# Substitutions in a nanobody designed against BamC

The target was outer membrane protein assembly factor BamC from Kangiella koreensis, possibly a single domain of it.

Target sequence: CSWFSAKDGTEDIDDRYMKSQQDLELQVPPNVKQIEVQDRYRVPEGVIITNRNAKGKALSLDPPQLLLVGGDGVREDSEQSHPTVWVRHQDTPFMNYVSRFMMQKNIPVISSTEKQISSDWISDEDEDIFSQYIGSYNLDGQRHKVTLEIIGQNANEVAVQARNTQSQRLVDDKWVTMNTSKTVASQFLNAFLGFYDTERTKEARERILEEGTINVSLGTNSQGQIALIAERDLIAIWEHLPSVLEDLNLSVSDRDQSAGIYYFNVKEPETGFWAWLWGNDETNAKVDMEPGDYQIHLAATTYGVSMTFKDEEGNLLDSNLVTKIYPEFAASFKSRGK

Starting nanobody (VHH) sequence: QVQLVESGGGLVQAGGSLRLSCAASGFTFSRYAMAWFRRAPGKEREFVAAISYSGRTKFYTQSVKGRFTISRDHAKNTVSLQMNSLRPEDTAVYYCAADYEGYYLSTPSEYDYWGQGTRVTVSA

A model of the two together, with the target as the first chain:
């Protein structure tokens, strides 16, 4: 069911996941049991929004503001006429997060459907937190209506687009129509993406803390390839994987930590005298794989780690094979997360 | 002690109107988003409408848009649901619910406080 995914074969997995060890600054509402990490608001793919005190005007002189797209399950769709990103999402209706965003930021809503939510006027004269966080530098004497819409969906991704649908400026105590702006739309979309990332990170952290085990599921990596998805940080999976392979009577033959790759071997079943004498099922592979050499490629995701299986030459294993071996790997990982 | 008390339910002819009210006490009303949910006979509880803690942001389920209006009164600590153009399929027990700062909008298991419900019956 998870054949497509956002890209994100980032090779710098360890650096991104190491941020989980950073100090946490907390502003915790009474209902929240999770630790919020401010670094999670940063987009890993480059431009860091480091100076949010600049108001409005500077941005109107340049090309549309660059979308801050993270590699963790978010990719830009530059083919669209309005700011659009594909977001990895699969378990709950995506619009629930858009609705939560609007409610928590106290954004006025004029209409909502299962695929679209449109704001009423947003201006710098509002006392709501939204005007301080999302569009303040484009709201000086201005007001805007913005829309978030799902414009596409596949098994594991949702395309969300932002549009600035109406804009006005205050002239002599009257609101006068002005041109709409991709910059305002991009700012709005970026604010939502930051919120979404925070919510998904909290949910992933809660799941990890509640169980104390390593849960593994079938899914896809950032390139849309079949993979096992572990709900733990990359370092934990890297450290546990040799033991998992040993549990399954598979031999680690090499590893490349900078590339995030484990190499392992599936030996020929022992069928001779010694296997018969010593209890042969104790040493044979516990997964139904052809003898040979294989690779596991690890990559960090927003929600954990993807593990992609490849043959000796680096070709993807057949999805039927990965599905067949998944239960044994999942069971071994679950026993390791104590 | 936290209480949410719904009122205003009853029997009404199709095409008619009702106004539901929910009085809140025992918590800081101005910090909570308020919502109405309903449960029709034999069905699961479903979201109807929500209003943010400030009252600026409102959401409605698709089947009630244009017919129902949610509002809140800070001075009286009440949230109201004006229901116009009622249809037989609106027949349900209506529940008031509160969610701190609107954190979990449409997911009933995540709401902090619930009322006991008020019954609305719409006859054909």

The site considered here included a helical surface bearing target S99, R100, M102, M103, Q104, F195 and E199, a loop from N106 to V109, and strand residues S112 and I117. Numbering runs sequentially along each chain rather than following an antibody scheme. All structures and outcomes were computed, and none was tested experimentally.

Each variant was made from the baseline, the best design up to that point. The first baseline was the starting nanobody, which could not be placed reliably on the target.

## 1. Y53W, K58T, L105F, T107R

The first variant combined Y53W and K58T in CDR2 with L105F and T107R in CDR3. None of the original residues had assignable contacts. It ranked as poorly as the baseline and was set aside. Its placement was also uncertain, leaving no contacts to interpret.

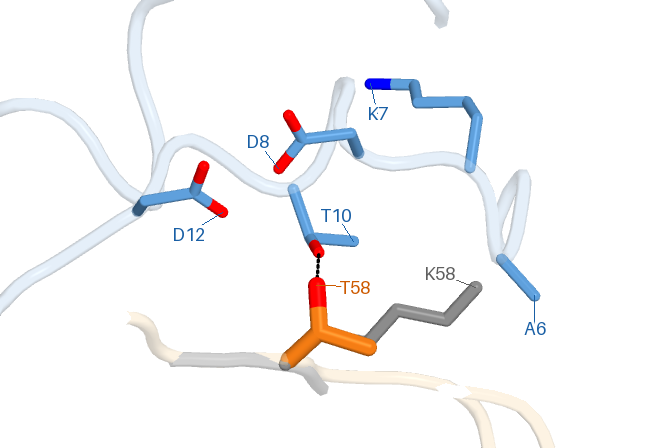
K58T near target K7, D8 and D12, with the old binder superposed on the new pose (old side chain gray, new orange, target residues blue). Only one of the repeated predictions is pictured each time, with dashes for its possible hydrogen bonds; the description keeps to bonds found in a majority of the models.

## 2. R31S, T107R

R31S removed a positive charge from CDR1, while T107R added one to CDR3. The ranking stayed equally poor. No dependable binding mode emerged, and neither substitution was kept.

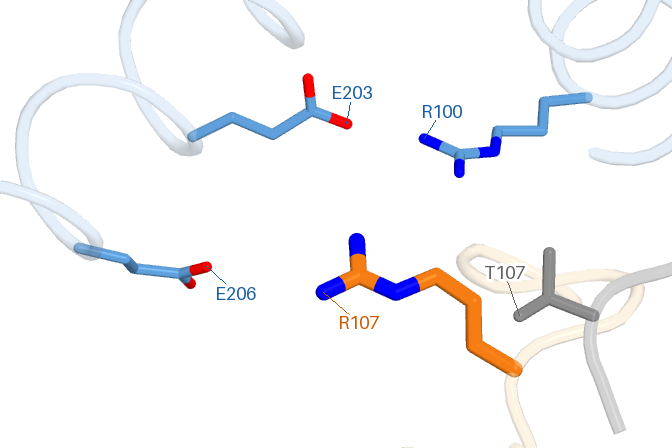
T107R with target R100, E203 and E206.

## 3. A33I

A33I put a larger, branched hydrophobic side chain in CDR1. This variant was as poor a predicted binder as the start, which remained the baseline. Its position on BamC was still unresolved.

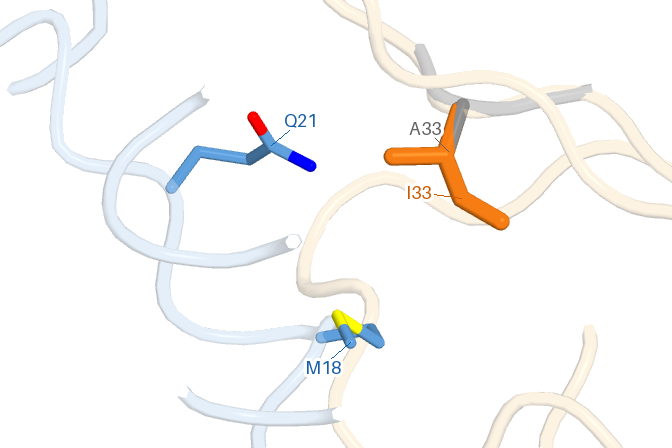
A33I with target M18 and Q21, the old binder overlaid on the new pose.

## 4. Y53W, K58T, Q62D, E101T, L105F

Y53W, K58T and L105F returned, joined by framework Q62D and CDR3 E101T. The variant scored above the start and became the baseline.

A defined pose appeared. Binder W53 lay against target N106, and binder F105 against target S99 and M103, whose flexible methionine side chain suits an aromatic partner. Binder T58, D62 and T101 made no persistent contacts. Both new aromatics had been present in variant 1, so the difference lay in Q62D, E101T or the absence of T107R, which this comparison could not separate.

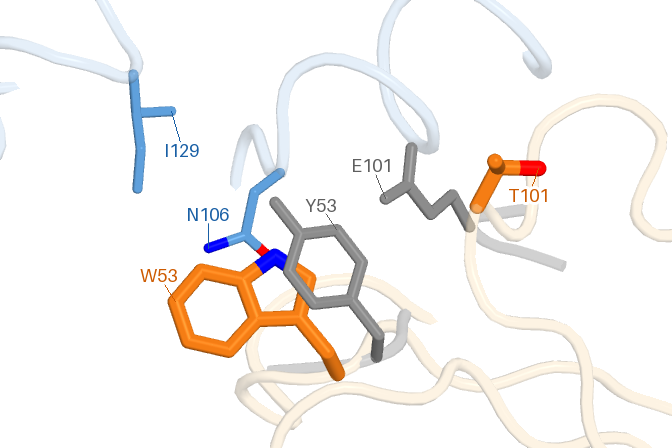
Y53W and E101T with target N106 and I129.

## 5. R31S, T101E, T107R

R31S, the reversion T101E and T107R replaced residues that had no lasting target contact. Predicted affinity fell, and the variant was discarded. The pose became unreliable. Glutamate at binder position 101 may have been unfavorable in this background, although it was not tested alone.

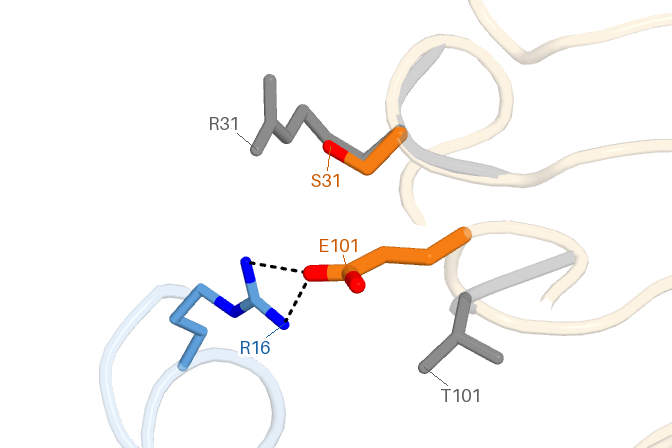
T101E and R31S with target R16, the old binder overlaid on the new pose.

## 6. S54D, Y103L, F105W

S54D replaced a serine hydrogen-bonded to target N106. Y103L replaced a tyrosine that rested on target Q104, F195 and E199 and hydrogen-bonded to E199. F105W enlarged the ring facing target S99 and M103.

The modelled interface deteriorated, so the baseline stood. No reliable placement remained. Leucine cannot reproduce tyrosine's hydrogen bond, aspartate lacks serine's donor hydroxyl, and tryptophan needs more room, so any of these changes might have contributed.

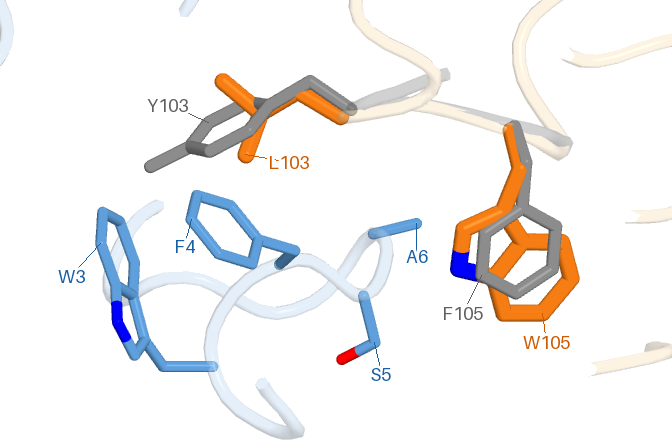
Y103L and F105W with target W3, F4, S5 and A6, the old binder overlaid on the new pose.

## 7. R31S, Y100S, T107R

R31S, Y100S and T107R altered positions without stable target partners. The variant ranked about level with the baseline and was not adopted. Binder S100 grazed target N31 and K33, while the other new residues stayed unengaged. Because R31S and T107R were tolerated here, T101E became the likelier cause of the decline in variant 5.

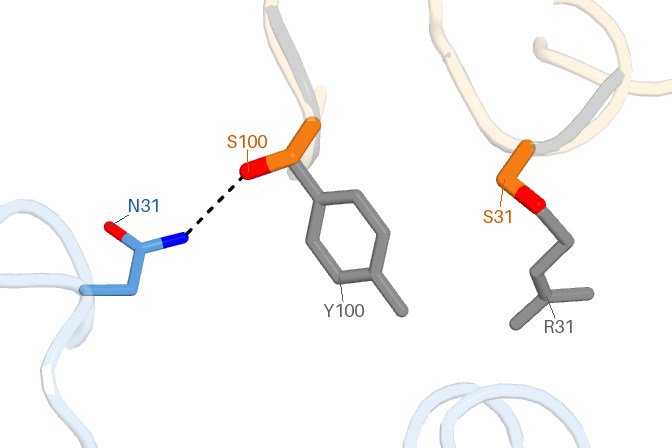
Y100S and R31S with target N31, the old binder overlaid on the new pose.

## 8. W53L, S54Q, Y104Q

W53L and S54Q changed CDR2 residues that engaged target N106. Y104Q removed a tyrosine that lay against target R100 and hydrogen-bonded to target E199.

The result was a poorer predicted binder and was dropped. It lacked a trustworthy pose, plausibly because aromatic packing and well-placed hydroxyl groups had been removed together.

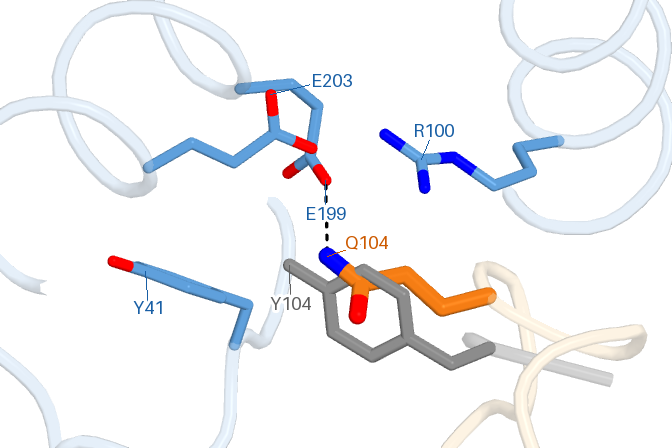
Y104Q with target Y41, R100, E199 and E203.

## 9. A33I, Y100S, S106D, T107R

A33I enlarged a residue that brushed target M103, while Y100S, S106D and T107R changed CDR3 residues without regular contacts. This variant scored slightly above the baseline and replaced it.

In a shifted pose, binder I33, S100 and D106 lightly touched target M103, K7 and R100, respectively. Binder Y103 gained packing against target K202, but binder S52 lost its packing on target M103, and binder R107 sat near the like-charged target R100. These opposing effects may explain the small gain.

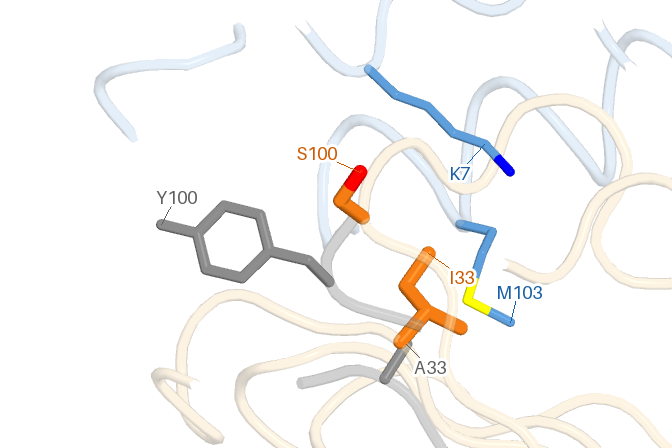
Y100S and A33I with target K7 and M103.

## 10. R31D, R107T, E110R

R31D reversed the charge of an unengaged residue, R107T removed the arginine near target R100, and E110R changed a CDR3 residue that had a backbone hydrogen bond to target K7. Predicted affinity rose, and all three were carried forward.

The pose moved again, and binder R110 formed a salt bridge with target E206. Binder D31 and T107 had no consistent partners, and binder Y103 left target K202. The new ion pair and the relief of repulsion both offered plausible explanations.

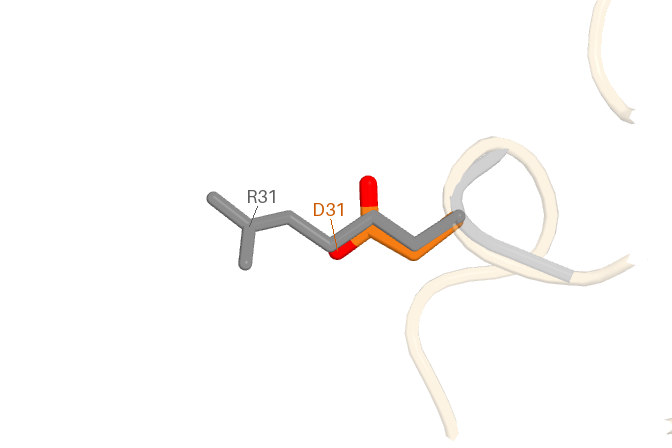
R31D, the old binder overlaid on the new pose, with no target residue near enough to draw.

## 11. D31S, Y103W

D31S changed a noncontacting residue, and Y103W enlarged the ring resting on target Q104. The ranking was essentially unchanged, and the baseline was retained. Despite a pose shift, binder W103 also lay against target Q104, suggesting that either aromatic could serve.

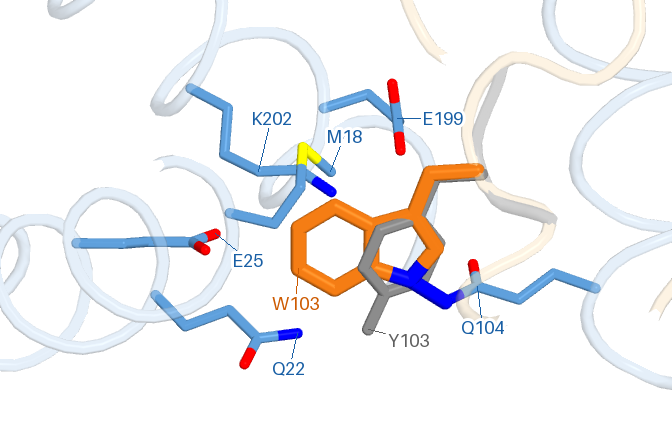
Y103W with target Q104, E199 and K202, the old binder overlaid on the new pose.

## 12. S30R, T101Y, D106E

S30R in CDR1 and D106E replaced residues that now lacked sustained contacts, and T101Y replaced one that skimmed target Q104. The modelled interface improved, making this the baseline.

With the nanobody repositioned, its Y101 made a backbone hydrogen bond to target Q104 and its E106 formed a salt bridge with target R100, perhaps because glutamate reaches farther than aspartate. Binder R30 stayed unengaged. Binder T57 and Y103 gained packing on target M102 and R100, respectively, although binder R110 lost its bridge to target E206. Closer engagement of the helix probably helped, but no substitution could be credited alone.

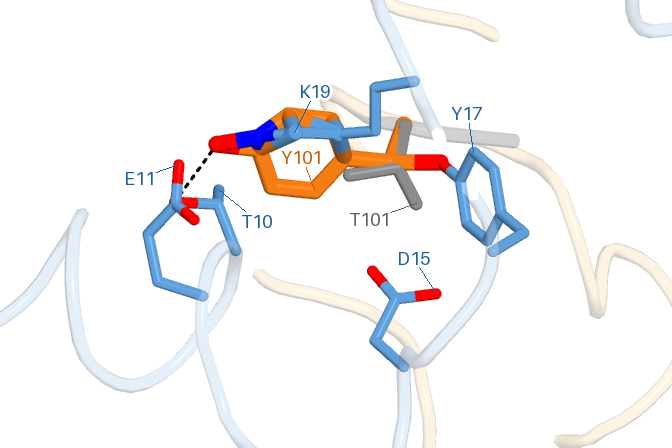
T101Y with target E11, D15, Y17 and K19, the old binder overlaid on the new pose.

## 13. Y101E, Y103Q

Y101E replaced the residue with a backbone hydrogen bond to target Q104, and Y103Q removed the ring contacting target R100, Q104, F195 and E199. Predicted affinity held roughly steady, and neither was kept.

In an altered pose, binder E101 formed salt bridges with target K7 and K19, though near the like-charged target E11. Binder Q103 packed against and hydrogen-bonded to target E199, while binder R56 and R110 paired with target D128 and D15, respectively. These polar contacts may have offset the lost packing. Compared with variant 5, the result suggested that the effect of binder E101 depended on its background.

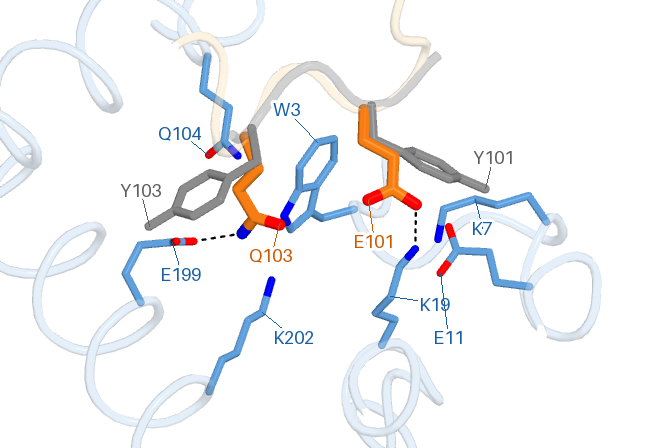
Y101E and Y103Q with target K7, E11, K19, Q104 and E199.

## 14. W53K

W53K exchanged the ring lying on target Q104 and N106 for a flexible cation. The variant scored about the same as the baseline, which stayed in place.

Binder K53 made a backbone hydrogen bond to target N106 as the pose shifted. Binder I33, E46 and F47 gained packing on target M103, L24 and V28, respectively. Binder F59 left target M102 and I117, and binder D62 moved away from the like-charged target E114. Gains and losses apparently balanced.

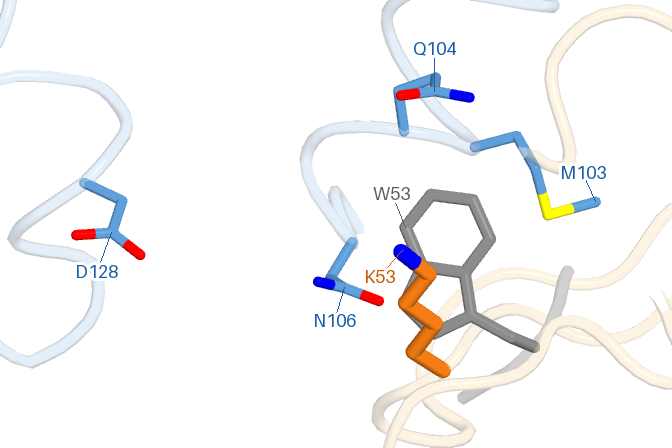
W53K with target M103, Q104, N106 and D128.

## Final design and target preferences

Variant 12 was the best overall and ranked far better than the start, with moderate confidence in its predicted interface. It carried S30R, R31D, A33I, Y53W, K58T, Q62D, Y100S, E101Y, L105F, S106E and E110R.

Final sequence: QVQLVESGGGLVQAGGSLRLSCAASGFTFRDYIMAWFRRAPGKEREFVAAISWSGRTTFYTDSVKGRFTISRDHAKNTVSLQMNSLRPEDTAVYYCAADSYGYYFETPSRYDYWGQGTRVTVSA

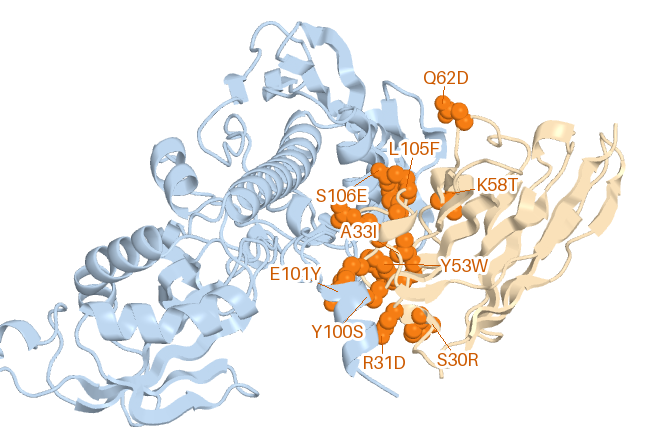
The final complex, with BamC pale blue, the nanobody pale orange and side chains differing from the start as orange spheres.

Against the helical surface, the predictions favored an aromatic CDR3 with an adjacent acid. Binder Y103, Y104 and F105 all packed against target R100, with binder F105 also covering target S99 and M103, and binder E106 supplying the countercharge.

Along the target loops, the favored design used small hydroxyl side chains, binder S52 and S54, to hydrogen-bond to target N106, and a basic residue, binder R56, to pair with target D126. Binder T57 and F59 covered target M102 and M103. Of these, only S54 was varied, so the other roles rested on the model alone.

Binder positions 53, 101 and 103 accepted polar replacements when the pose adjusted, without a gain. The predictions disfavored changing binder S54 together with several contacting aromatics, and more tentatively argued against a positive charge at binder position 107 beside target R100.